User: Here is the target, a permease from Bacteroidota: MLNLYTILGWAGALFYITAYILVSAKKIQADKPLFHWLNITGGLLMVINALGQLDYPNVFVNAVWAIIGLFALYYYNKRT

And here is the starting minibinder: EIGFQIAHTRLMIKQAERKIADIERQIAEAEKNGASPEEIRDLKSMLRLAKIGLSLWEALLAEKEAQKAHDDHN

Folding the sequences together gives this model.
Amino acid sequence: MLNLYTILGWAGALFYITAYILVSAKKIQADKPLFHWLNITGGLLMVINALGQLDYPNVFVNAVWAIIGLFALYYYNKRT
Amino acid sequence: EIGFQIAHTRLMIKQAERKIADIERQIAEAEKNGASPEEIRDLKSMLRLAKIGLSLWEALLAEKEAQKAHDDHN
Repeated sequence: MLNLYTILGWAGALFYITAYILVSAKKIQADKPLFHWLNITGGLLMVINALGQLDYPNVFVNAVWAIIGLFALYYYNKRT
Repeated sequence: EIGFQIAHTRLMIKQAERKIADIERQIAEAEKNGASPEEIRDLKSMLRLAKIGLSLWEALLAEKEAQKAHDDHN
């Protein structure tokens, strides 16, 4: 049976997949806020999923990726 | 579940590679266009962070593939 953590993990994957598809199809550039927000949201959902599975390496990597996204938003706002 | 995690981690590696390539493009354009030293420094910092992110995703993939190999033998 799917539990809440699994559902949130799939949601996080959809945000990551959307970011990948959009930048790969050149619909957005990787420096755009939409790309960063998709990765931040996806990363936070994946952190919750990984915590529910006690997958602490996955928690760490997704948390770092989300933090990188936040820095990217900061630098984007600084340049505009 | 482990198959999902492996596929997801492989996707993230590809995404990180695209992010790195895009940042490298941005740095090259910024240098060509005479962007401020501050802008170039910020872009290079983002490149370093993206490369760290890629290395972390690669390490995570290796761990998950090792786990799957163990599970397949049991």

Where do they meet?

Reply: The binder lays two helices against a largely helical site. Its first helix runs along target W10, Y16, Y20 and F35 to the loop around A30. Its second follows the target from D55 past V61 and W65 to Y75 and K78. All structures and binding outcomes here are computed, not measured.

User: Say what the binder edit W57K does to the interaction with the target.

Reply: It loosens the predicted interaction greatly. W57, on the second helix, rests against target V61, N62 and W65, and with lysine the model cannot place the binder reliably. A flexible, charged side chain is probably a poor substitute for a broad ring on this mostly nonpolar patch.

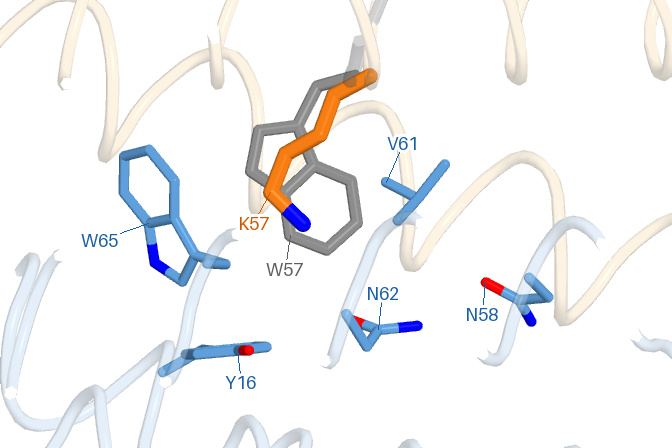
W57K near target Y16, V61, N62 and W65, with the old side chain gray, the new one orange and target residues blue. In every panel, a dashed line is a polar contact in that particular model; the text goes by what most predictions agree on, which may be fewer bonds.

User: Could you help me understand how K64R affects recognition of the target?

Reply: Predicted recognition suffers. Both lysine and arginine form a salt bridge with target D55 from the second helix, so the contacts do not explain the drop. The reference, meaning the best design so far, is still the starting sequence.

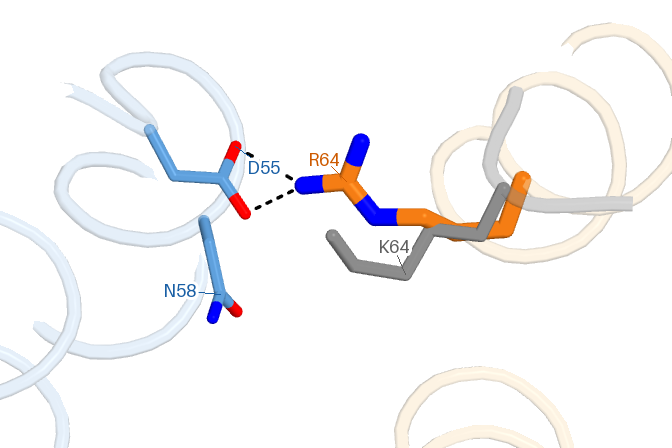
K64R beside target D55 and N58.

User: Up, down or flat: how does K14I affect binding?

Reply: Down, in the prediction. Isoleucine touches target Y20 as lysine does, but binder Q15 and K19 lose contact with target F35. The branched side chain may shift how the first helix sits.

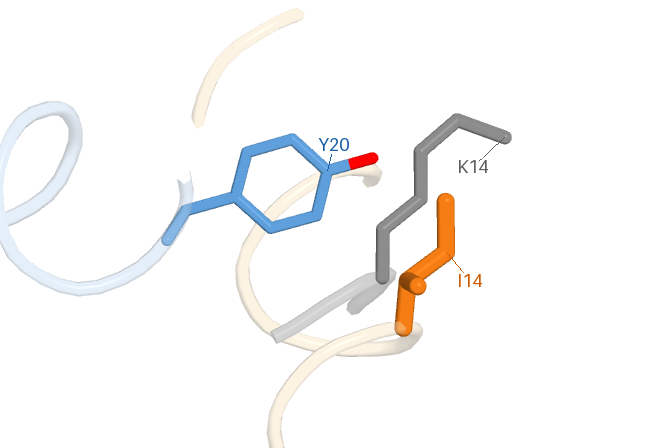
K14I beside target Y20.

User: Consider L11W. Does it raise, lower or preserve binding?

Reply: It lowers predicted binding sharply. L11 nestles against target I17 and Y20, whereas tryptophan finds no lasting contact. Binder K14 and Q15 also leave Y20, and Q15 loses its hydrogen bond to target N39. The ring seems too bulky here, unsettling its neighbours.

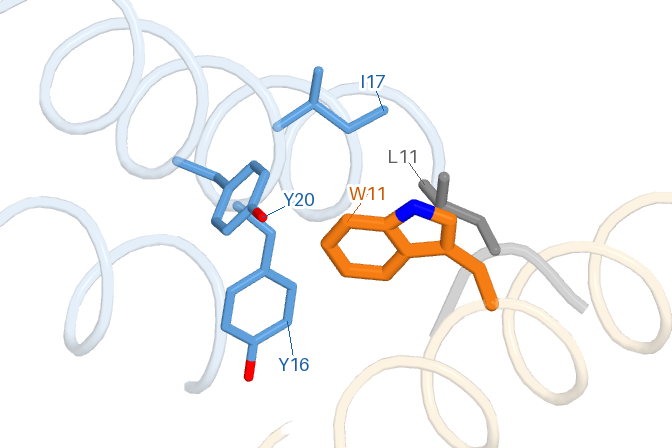
L11W with target Y16, I17 and Y20.

User: Say what R18Y/Q26R/M46L does to the interaction.

Reply: It loosens the modelled interaction. On the first helix, Y18 trades arginine's hydrogen bond to target S24 for contact with V23, and R26 swaps a hydrogen bond to target R79 for a salt bridge with D31. On the second, L46 keeps target A72 but loses Y75. This mutant cannot tell us which edit is responsible.

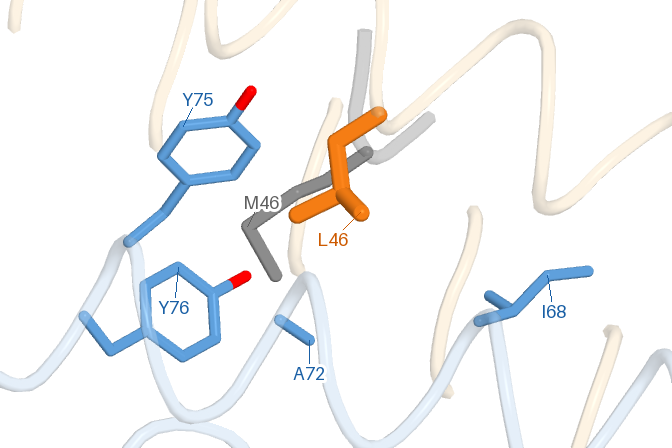
Binder M46L with target I68, A72, Y75 and Y76.

User: Help me understand the effect of E1T/L11S/K14R on recognition.

Reply: Recognition is predicted to suffer. Position 1 has no steady hold on the target either way, and R14 retains target Y20. Serine at 11 gives up leucine's contacts with target I17 and Y20, a plausible cost of so small a side chain, though it is not isolated here.

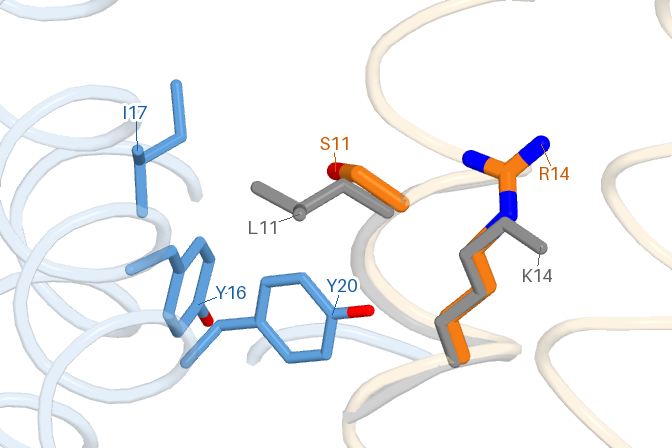
L11S and K14R with target Y16, I17 and Y20.

User: Up, down or flat for E1D/K19Y/D22F?

Reply: Up, by prediction, and this mutant becomes the reference. K19 lies against target F35 and W65, while Y19 meets A30, F35 and H36. F22 gives up aspartate's hydrogen bond to the target A30 backbone, but covers Q29, A30 and D31 and removes a negative charge beside D31. Binder Q26 now hydrogen-bonds to target Y76, and D1 makes no steady contact. Added packing and reduced repulsion could both help, but the credit belongs to the set.

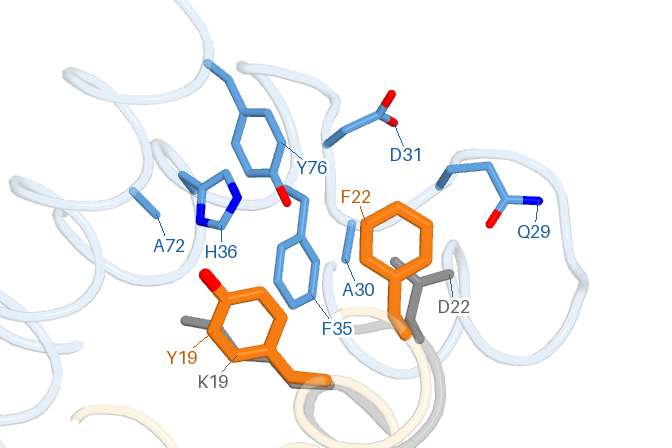
K19Y and D22F with target Q29, A30, D31, F35 and H36.

User: Does R25I raise, lower or preserve binding?

Reply: It preserves predicted binding. R25, on the first helix, only grazes target Q29, and isoleucine makes no lasting contact, so little appears to be at stake.

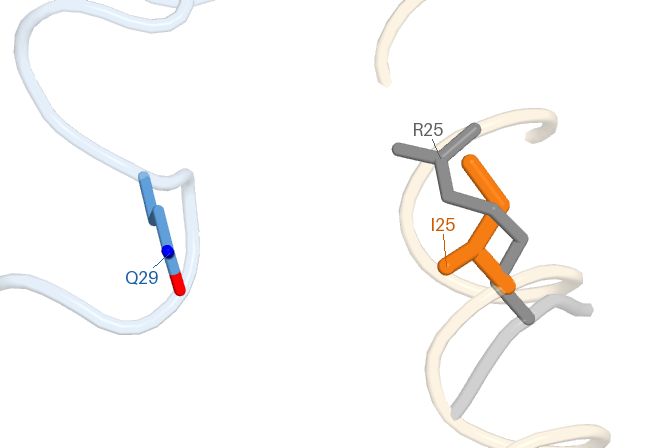
R25I near target Q29.

User: Say what L11Q does to the interaction.

Reply: Nothing notable; the modelled interaction holds. In this reference L11 leans on target Y20, and glutamine does too, while binder Q15 regains a hydrogen bond to the target Y16 backbone. Alongside tryptophan and serine, this suggests that size matters more than polarity here.

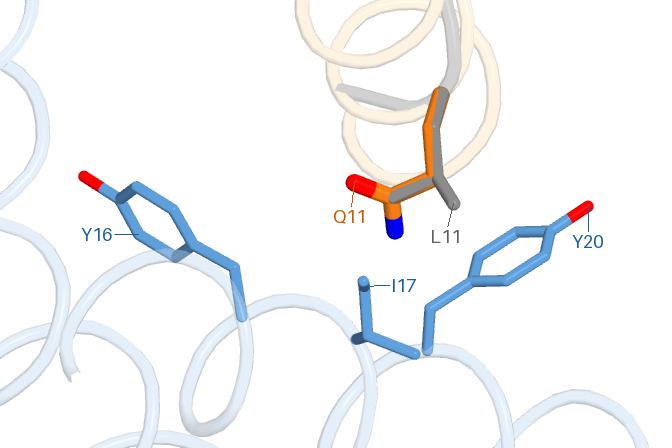
L11Q with target Y16, I17 and Y20.

User: I wonder how R25S affects recognition.

Reply: Predicted recognition looks essentially the same. Serine loses arginine's glancing touch on target Q29. With polar and nonpolar replacements both tolerated, position 25 seems peripheral.

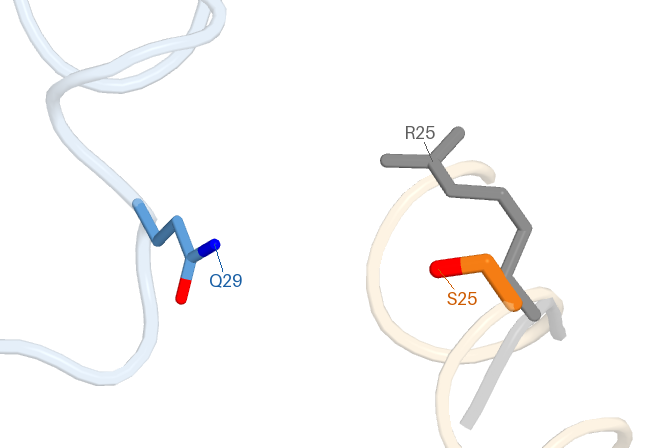
R25S near target Q29.

User: Up, down or flat: what does F22Y/M46L/E63L do?

Reply: Flat, as computed. Y22 loses target Q29 but stays on A30 and D31, adding a hydrogen bond to D31. L46 keeps target A72 and Y76 without Y75, and L63 touches target P57 as glutamate does. The edits may each be neutral or may offset one another, and none is carried forward.

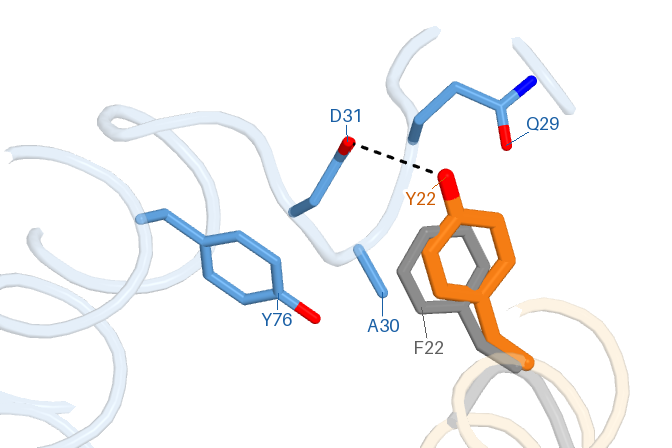
F22Y with target Q29, A30, D31 and Y76.

User: Consider F22N. Is binding raised, lowered or preserved?

Reply: Preserved, in the model. Asparagine keeps target A30, leaves D31 and hydrogen-bonds to Q29. Elsewhere, binder Q5 and Q15 gain hydrogen bonds to target Q53 and the Y16 backbone. A ring is apparently optional at 22, and being uncharged near D31 may matter more.

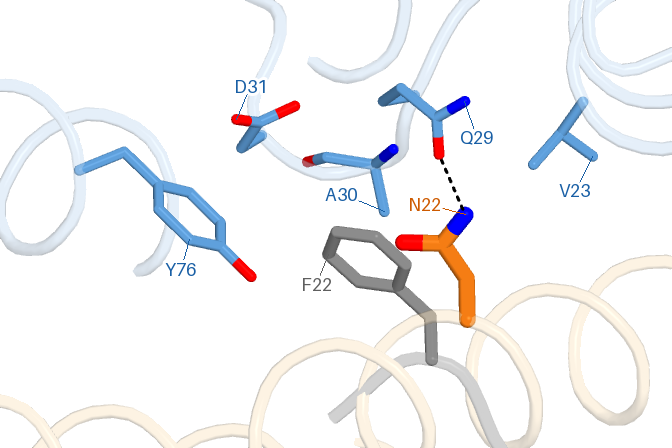
F22N with target V23, Q29, A30 and D31.

User: Say what M12Y/Q15I/F22D does to the interaction.

Reply: It loosens the predicted interaction greatly. M12 spans target Y16 and W65, but tyrosine touches only Y16. I15 lies against target Y16, Y20 and F35, yet cannot make glutamine's hydrogen bond to N39. D22 recovers its bond to the target A30 backbone while returning an acid to the loop carrying D31. Any of these could contribute to the loss.

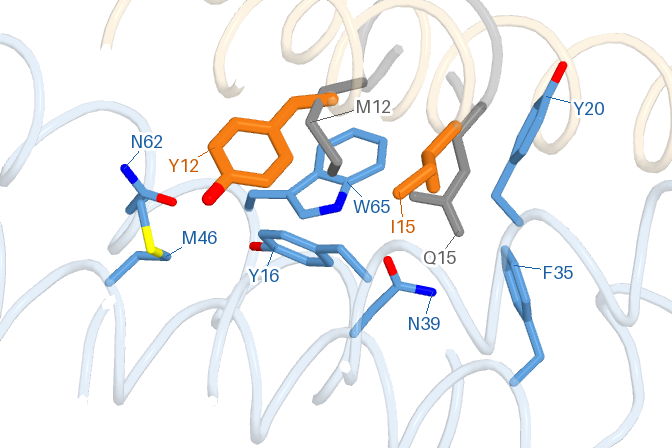
Q15I and M12Y with target Y16, Y20, F35, N39 and W65.

User: Help me understand how R18Y alone affects recognition.

Reply: Predicted recognition improves, and R18Y joins the reference. Arginine touches target Y20 and hydrogen-bonds to S24. Tyrosine instead settles against V23, A30 and F35 and bonds to the A30 backbone, while binder Y19 releases F35. A ring with a polar tip seems to suit this nonpolar nook with an accessible backbone. The earlier mutant containing R18Y may have suffered from its other edits or its different background.

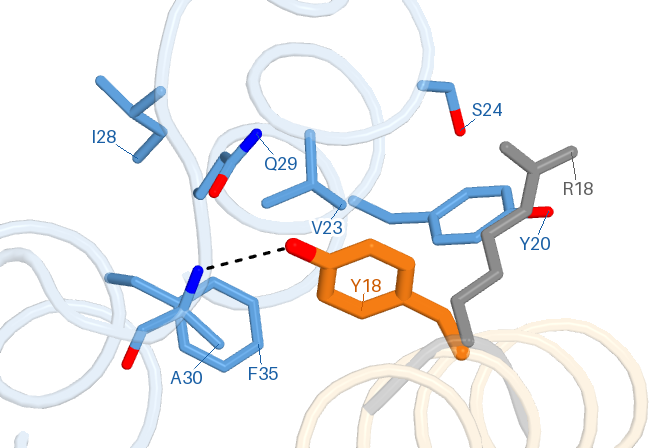
R18Y with target Y20, V23, S24, A30 and F35.

User: Up, down or flat for H8R/L56I/W57L?

Reply: Far down, in the prediction, with no dependable placement of the binder. In the reference, H8 touches target A13 and Y16, L56 meets F60, V61 and V64, and W57 covers V61 and W65. Losing the tryptophan is a likely cause, given W57K, but the other edits may share the blame.

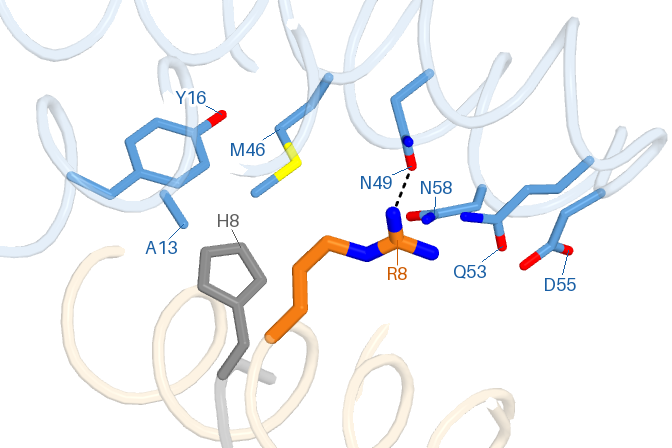
H8R with target A13, Y16, M46 and Q53.

User: Does H8N raise, lower or preserve binding?

Reply: It raises predicted binding and is carried into the reference. Histidine presses against target A13 and Y16, whereas asparagine only brushes these and target M46. Binder L11 gains contact with Y16, so the smaller residue may let the first helix settle better, though the contacts offer only a hint.

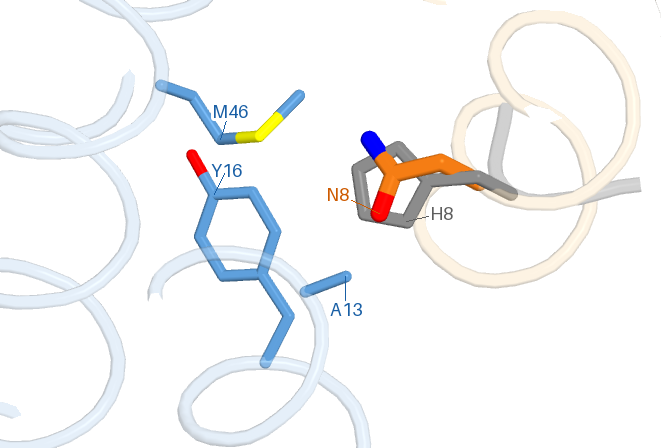
H8N with target A13, Y16 and M46.

User: Say what F4I does to the interaction.

Reply: The computed interaction holds, and the reference keeps F4. Near the start of the first helix, phenylalanine touches target W10 and A13, while isoleucine retains just W10. A nonpolar partner for W10 may be enough.

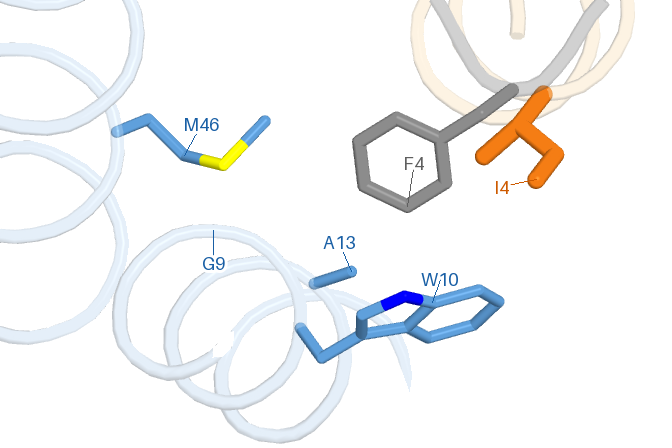
F4I with target G9, W10, A13 and M46.

User: I wonder what N8D/Q26N/L56V does to recognition.

Reply: Recognition suffers in the model. D8 puts a charge against nonpolar target M46. N26 keeps the hydrogen bond to target Y76 but no longer lies against it, and V56 keeps F60 and V61 but falls short of V64. Binder W57 also loses target Y16 and N62. Shorter reach and a poorly placed charge are both plausible causes.

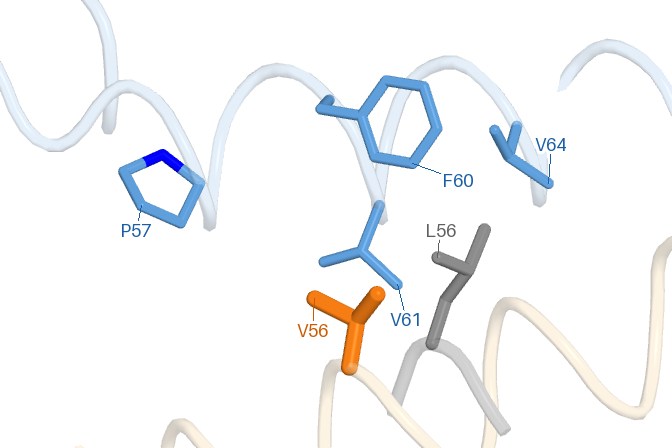
L56V with target P57, F60, V61 and V64.

User: Which design comes out best overall?

Reply: The one carrying E1D/H8N/R18Y/K19Y/D22F. It is predicted to bind far better than the start, with a confidently modelled interface.

Its sequence is: DIGFQIANTRLMIKQAEYYIAFIERQIAEAEKNGASPEEIRDLKSMLRLAKIGLSLWEALLAEKEAQKAHDDHN

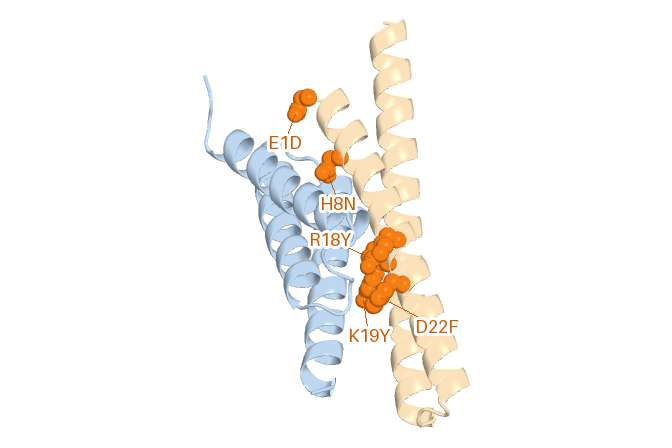
The final complex, with the target pale blue, the binder pale orange and side chains that differ from the start as orange spheres.

User: What does this target want from a binder?

Reply: On the second helix, the predictions favor tryptophan at 57 against target V61 and W65, and lysine at 64 opposite D55. Nonpolar L49, L56 and L60 line that face, while E39 and D42 pair with target R79 and K78, although these binder residues are not tested individually.

On the first helix, they favor a small neutral residue at 8, a medium-sized one at 11, lysine at 14 beside target Y20, and tyrosine at 18 against target V23, A30 and F35. Evidence from combined edits supports keeping M12 between target Y16 and W65, Q15 bonded to N39, Y19 by H36, and an uncharged residue at 22. Position 25 looks permissive, and 4 accepts either nonpolar residue tried.

The predictions argue against replacing W57, putting tryptophan at 11, isoleucine at 14 or arginine at 64, and, less certainly, placing an acid at 8 or beside target D31.